The surface that this binder covers on arsenate reductase (glutaredoxin), from Gammaproteobacteria, is a patchwork of loops and short stretches of helix, lined with arginines, lysines and smaller polar side chains. A 90-residue minibinder lies against it with its first and third helices. All structures and changes in binding described here are computed predictions, and none has been measured.

The target's sequence is: MKIYFNPNCSKCRHAVAQLDENGTEYEVVRYLEDPISPAEVSDLIDMLADPLEDLVRKDQHFRDLGLVASDYLTKEAVVSLLSTHPKLMQRPIIVRDGVAAIARTPEKVEELAS

The binder starts as: NQQRQESEEALKEEGQKFREAYQEYVRVLGPEEIPPAYEEAMRKYYEFLEALEQGEVTEDDIDSLDEELGEARQEMLAKIEKAKKKKKKQ

Computed backbone of the complex, before any changes:
């Protein structure tokens, strides 16, 4: 099991704390410090259980870049964006048994870990 | 909405921790050593709390401010620790 993780993100820290409390084994991927390839982003999208548009964080950084949400509805557009602007990738992401999911509640973390 | 509620609670917790780290930074390093970026982050946090109360921000905006404060707090804590070690070598 892998978790795509930002140590500055409270939800990421809460997710790993929950996995640790439950004794779940996992690998941490620090994709903002050790950049992931376009191929790895493509593989995440192929495994993603969530709507593709949810993978792109639409925050002030997104708006400051002048981006428009409707331009990021295809795999190719999202791979290109997240490969160059990894801070826009939604997190945490849990990958288990060929399925990737955005895990932003304790209930979702528990579901993915069980 | 539980996911948004958890984002709001996490931001407020981080805001409290950030304020505590800022106070310690001033105590250890002095107010003249405060980078403008830390004061700007604190002002942004309080302005954001007003927008949050009025429902004018998205969940993604909440989570990204959480991370901005977390990054700044980690930097402050590192500088505080470095300054304390420097004083012990005297």
């Amino acid at each position: 099991m892998k978790i795509y993780f930002n140590p500055n993100c409270s939800k990421c820290r809460h997710a790993v704390a929950q996995l640790d409390e439950n004794g779940t084994e996992y690998e941490v991927v620090r994709y903002l410090e050790d950049p992931i390839s376009p191929a790895e982003v493509s593989d995440l999208i192929d495994m993603l259980a969530d709507p593709l548009e949810d993978l792109v964080r639409k925050d002030q950084h997104f708006r400051d870049l002048g981006l428009v949400a409707s331009d990021y509805l295809t795999k190719e557009a999202v791979v290109s964006l997240l490969s160059t602007h990894p801070k826009l990738m939604q997190r945490p992401i849990i990958v288990r048994d060929g399925v990737a999911a955005i895990a932003r509640t304790p209930e979702k973390v528990e579901e993915l870990a069980s | 909405n539980q996911q948004r509620q958890e984002s709001e609670e996490a931001l407020k917790e981080e805001g409290q921790k950030f304020r505590e780290a800022y106070q310690e930074y001033v105590r250890v390093l002095g107010p003249e050593e405060i980078p403008p970026a830390y004061e700007e982050a604190m002002r942004k946090y309080y302005e954001f709390l007003e927008a949050l109360e009025q429902g004018e921000v998205t969940e993604d905006d909440i989570d990204s401010l959480d991370e901005e404060l977390g990054e700044a707090r980690q930097e402050m804590l590192a500088k505080i620790e470095k300054a304390k070690k420097k004083k012990k070598k005297q």

What happens when the starting binder takes the replacements Glu6Tyr, Thr58Pro and Glu71Ala? Together they are predicted to improve binding. In the first helix, Glu6 rests on the target's Pro106, close to the like charge of its Glu107. Tyrosine removes that charge, spreads over the target's Lys11, His14, Arg104, Thr105 and Pro106, and hydrogen-bonds to His14. The binder's Pro58, in a loop, makes no lasting contact, while Ala71 in the third helix touches the target's Asn8 as the glutamate did. The tyrosine is the likeliest contributor, though this step does not isolate it. All three replacements carry forward into the current lead.

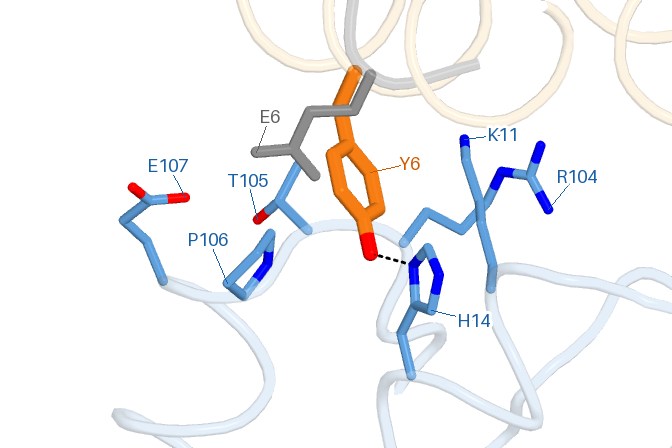
Glu6Tyr is shown with the old side chain gray, the new one orange, and the target's Lys11, His14, Arg104, Thr105, Pro106 and Glu107 blue. Throughout, dashed lines are the polar contacts of just the one model drawn; the description keeps to bonds found in a majority of the models.

How does the third helix respond to Asp66Tyr, Glu67Trp and Gly70Thr? This step is predicted to impair binding severely. In the current lead, Asp66 hydrogen-bonds to the target's Ser10, Glu67 bonds to its Asn6 and pairs with its Arg91, and Gly70 grazes its Asn8. The variant cannot be placed reliably, so we can only infer that bulky rings are poor substitutes for these carboxylates.

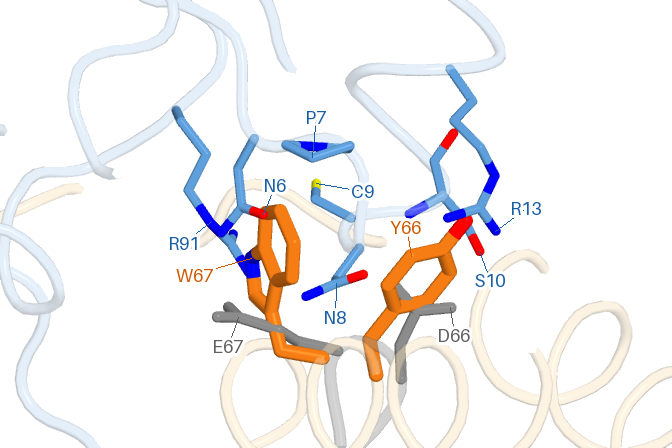
Glu67Trp and Asp66Tyr are overlaid on the earlier pose, near the target's Asn6, Asn8, Ser10 and Arg91.

What about Gln3Glu and Ala10Leu in the first helix? The pair is predicted to improve binding. Glu3 keeps the glutamine's contacts with the target's Arg104 and Thr105 and adds a salt bridge to that arginine. Where Ala10 hardly reaches the target's Ser10 and His14, leucine settles against both and against Lys11. The binder's Tyr6 loses its hydrogen bond to the target's His14, but the added charge pairing, the fuller packing or both seem to outweigh that. This variant becomes the current lead.

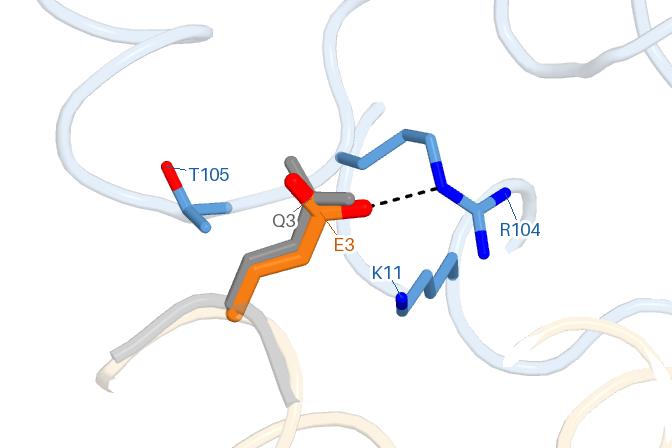
Gln3Glu appears beside the target's Lys11, Arg104 and Thr105.

Where do Ser64Asp, Glu67Asp and Ala71His take the third helix? They are predicted to impair binding greatly. Ser64 hydrogen-bonds to the target's Arg57 and Asp59; aspartate forms a salt bridge with the first but brings a like charge to the second. Asp67, one carbon shorter than glutamate, holds the target's Arg91 yet loses its Asn6 and Asn8. His71 touches the target's Asn8, as alanine does. Repulsion and lost reach are both plausible costs.

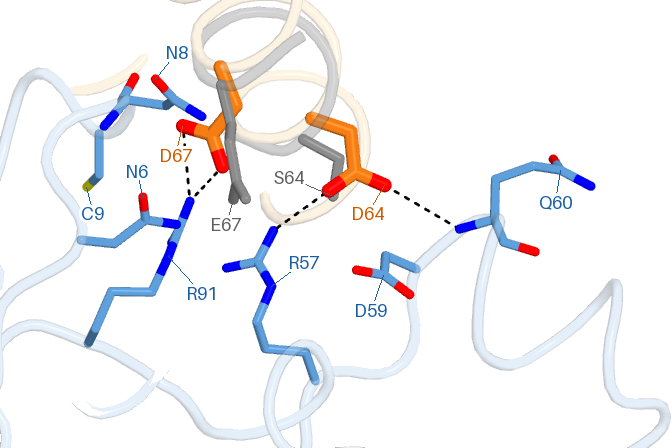
Glu67Asp and Ser64Asp are drawn with the target's Asn6, Asn8, Arg57, Asp59 and Arg91.

And if the same helix receives Glu59Lys, Asp66Lys and Glu67Trp? Binding is predicted to be sharply impaired. The binder's Glu59 normally pairs with the target's Lys11 and Arg104, while the other two acids engage its Ser10 and Arg91. No dependable pose emerges, but trading three negative charges for two positive ones and a ring probably sits badly with so basic a surface.

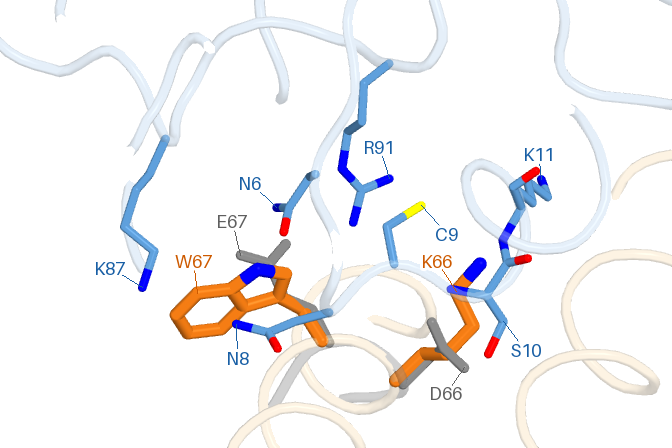
Glu67Trp and Asp66Lys are superimposed on the earlier pose, by the target's Asn6, Ser10, Lys11 and Arg91.

What would you expect from Glu3Asp, Asp63Trp and Arg73Trp? The combination is predicted to impair binding heavily. In the third helix, Asp63 bridges the target's Lys11 and Arg104, which tryptophan has no charge to do. The binder's Glu3 also pairs with that arginine, and its Arg73 lies near the like charge of the target's Arg13. With the new arrangement uncertain, any relief of that repulsion appears to be outweighed.

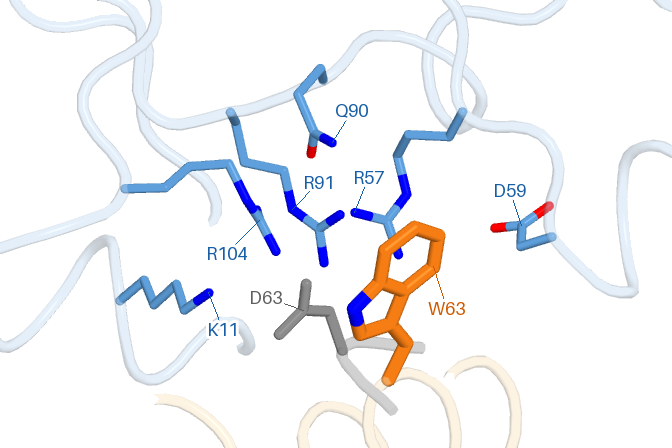
Asp63Trp is seen among the target's Lys11, Arg57, Arg91 and Arg104.

How do the neutral, polar replacements Glu14Ser and Asp66Asn fare? They are predicted to impair binding by a wide margin. Glu14, in the first helix, forms a salt bridge with the target's Arg13, whereas serine finds no stable partner. Asn66 retains a hydrogen bond to the target's Ser10 but gives up the aspartate's backbone bond and packing there. Similar shape may not make up for lost charge, although the two effects cannot be separated.

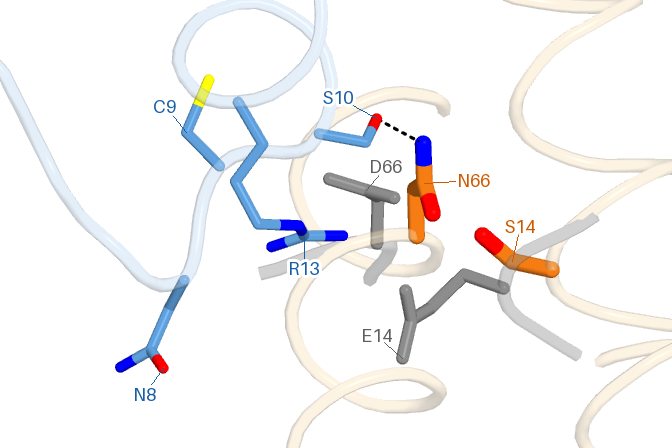
Asp66Asn and Glu14Ser are shown with the target's Asn8, Cys9, Ser10 and Arg13.

What follows from Leu10Gln, Asp61Tyr and Gly70Asn? This step is predicted to impair binding strongly. Gln10 hydrogen-bonds to the target's Lys11 and His14 but keeps only the His14 part of leucine's packing. Asn70 goes beyond glycine's slight contact, lying against the target's Asn8 and bonding to its Arg13. In the third helix, however, Tyr61 abandons the aspartate's links to the target's Gln60 backbone and Arg63. The new hydrogen bonds apparently do not repay the losses.

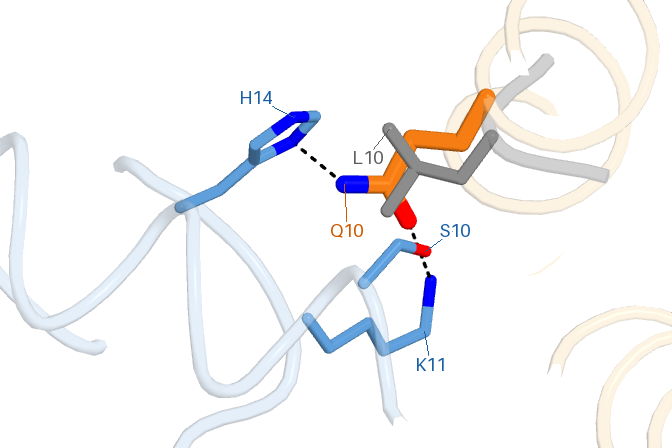
Leu10Gln is pictured with the target's Ser10, Lys11 and His14.

What do Tyr6His and Glu67Tyr do together? Binding is predicted to be greatly impaired. The smaller ring of His6 still meets the target's Lys11 and Pro106, but no longer its Arg104 and Thr105. Tyr67 leans on the target's Asn6 and Asn8 without glutamate's hydrogen bond to Asn6 or salt bridge to Arg91. Either loss could contribute.

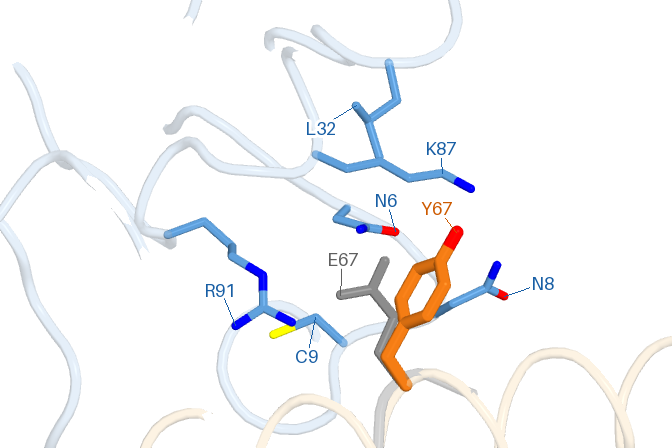
Glu67Tyr appears near the target's Asn6, Asn8, Leu32 and Arg91.

How much do Glu33Ala and Glu50Ala matter? They are predicted to leave binding about the same. These binder positions, in a loop and in the second helix, have no persistent contact with the target before or after, which suggests that an acid's location matters more than the overall charge. The current lead stays as it is.

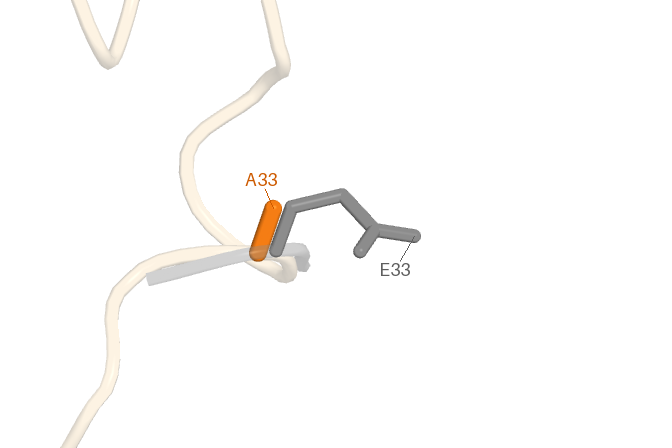
Glu33Ala is shown with no target residue near enough to draw.

What comes of Asp63Ala with Gly70Leu? The pair is predicted to impair binding severely. Alanine cannot reproduce Asp63's salt bridges to the target's Lys11 and Arg104, and leucine adds bulk where glycine just brushes its Asn8. The modelled complex is too uncertain to tell lost charge pairing from crowding.

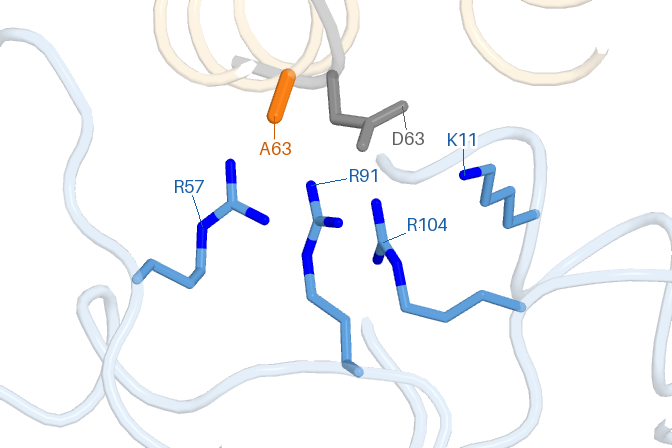
Asp63Ala is laid over the earlier pose, with the target's Lys11, Arg57, Arg91 and Arg104.

And what of Glu8Ile with Ser64Ala? Predicted binding is essentially unchanged. Position 8 of the first helix has no regular target partner with either side chain. Ala64 still rests on the target's Asp59 but lacks serine's hydrogen bonds to it and to Arg57, while the binder's Glu67 gains a salt bridge to that arginine. The hydroxyl seems dispensable here, perhaps through this compensation. Neither replacement is kept.

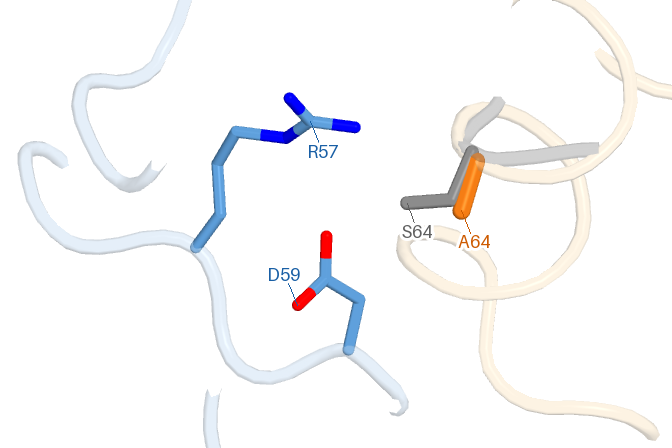
Ser64Ala sits beside the target's Arg57 and Asp59.

How does the binder take Gln5Glu, Tyr6Glu and Glu67Asp? These are predicted to impair binding substantially. Position 5, in the first helix, makes no sustained contact either way. Glu6 touches the target's Lys11 and Pro106 but loses tyrosine's hold on Arg104 and Thr105. Asp67 keeps the target's Arg91 and Asn8 and adds its Cys9, yet misses the hydrogen bond to Asn6. Extra negative charge seems no substitute for coverage and reach.

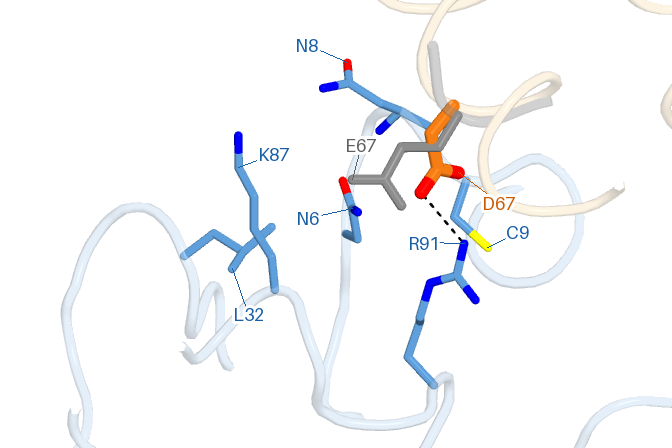
Glu67Asp is drawn with the target's Asn6, Asn8, Cys9 and Arg91.

What if the replacements are Glu3Arg, Asp66Ala and Glu67Gln? Binding is predicted to be badly impaired. There is no trustworthy pose, so the explanation rests on chemistry. Arginine would put a like charge where Glu3 pairs with the target's Arg104, alanine cannot make Asp66's bonds to its Ser10, and glutamine lacks Glu67's charge for its Arg91.

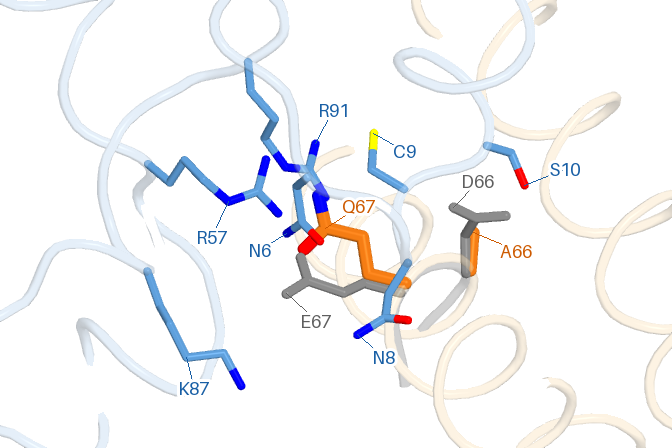
Glu67Gln and Asp66Ala are placed on the earlier pose, near the target's Asn6, Asn8, Ser10 and Arg91.

Which way do Ser7Arg, Asp63Trp and Asp66Ser move things? The trio is predicted to impair binding sharply. Ser7, in the first helix, hydrogen-bonds to the target's Lys11, and the binder's Asp63 pairs with that same lysine. Arginine and tryptophan could spoil both interactions, while Ser66 may be too short to mimic aspartate at the target's Ser10. Without a reliable placement, this remains inference.

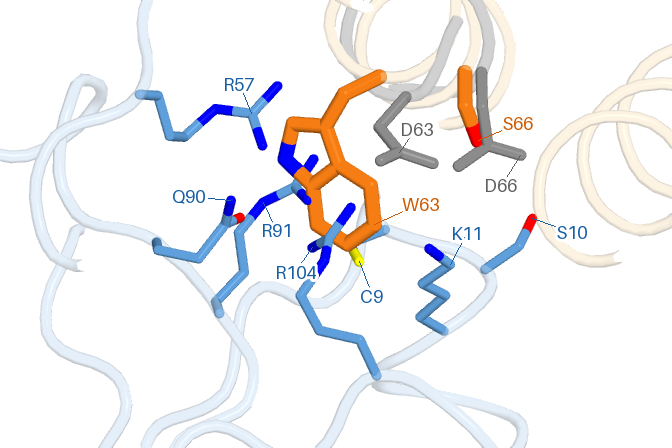
Asp63Trp and Asp66Ser are overlaid on the earlier pose, among the target's Ser10, Lys11, Arg91 and Arg104.

What is the effect of Asp60Tyr, Asp63Glu and Asp66His? They are predicted to impair binding greatly. Asp60, in the third helix, nestles against the target's Arg57, Lys58 and Asp59, with a salt bridge to Arg57 and hydrogen bonds to the Lys58 backbone and Gln90. Tyrosine is unlikely to fit that network. Glu63 keeps its charge but alters the reach toward the target's Lys11 and Arg104, and His66 removes the carboxylate at its Ser10. The variant's own contacts cannot be assigned with confidence.

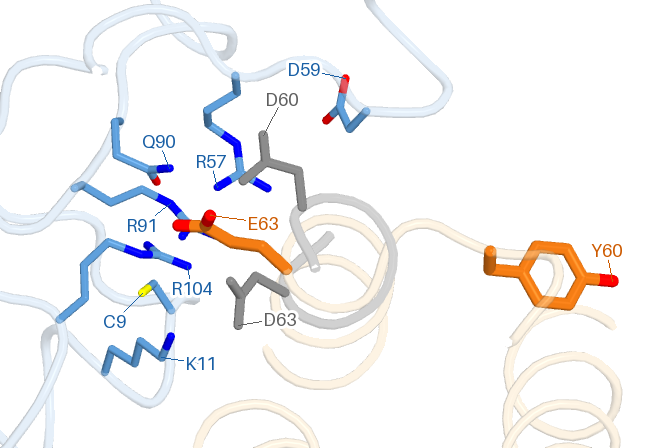
Asp60Tyr and Asp63Glu are superimposed on the earlier pose, with the target's Lys11, Arg57, Asp59, Gln90 and Arg104.

The best design overall comes from the third step. It carries Gln3Glu, Glu6Tyr, Ala10Leu, Thr58Pro and Glu71Ala, has a confidently modelled interface, and is predicted to bind better than the start.

Its sequence is: NQERQYSEELLKEEGQKFREAYQEYVRVLGPEEIPPAYEEAMRKYYEFLEALEQGEVPEDDIDSLDEELGAARQEMLAKIEKAKKKKKKQ

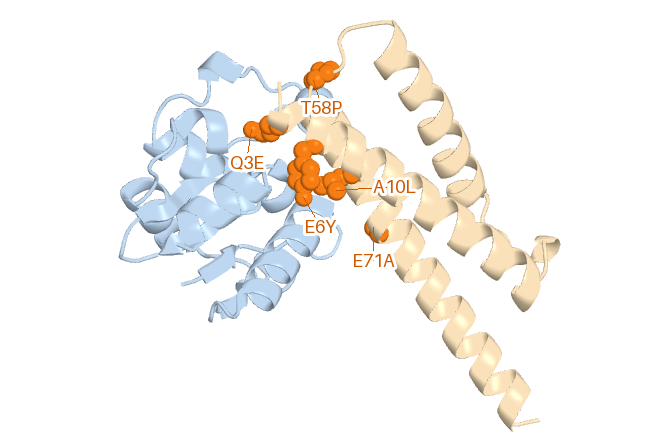
The whole final complex shows the target in pale blue and the binder in pale orange, with side chains that differ from the start as orange spheres.

So what does this target want from a binder? Along the first helix, the predictions favor broad packing flanked by acids: tyrosine at position 6 across the target's Lys11 and Arg104 to Pro106, leucine at 10 against its Ser10, Lys11 and His14, and glutamates at 3 and 14 for its Arg104 and Arg13.

Along the third helix, they favor precisely placed carboxylates. The binder's Glu59 and Asp63 serve the target's Lys11 and Arg104, Asp60 and Asp61 its Arg57 and Arg63, Asp66 its Ser10, and Glu67 has the length to reach both its Asn6 and Arg91. Binder positions 8, 33 and 50 appear tolerant, and 64 accepts alanine. Because the replacements come in groups, each single preference is an inference. Taken together, the predictions argue against shrinking the ring at 6, and against shortening the interface acids, neutralizing them, reversing their charge or exchanging them for bulky rings.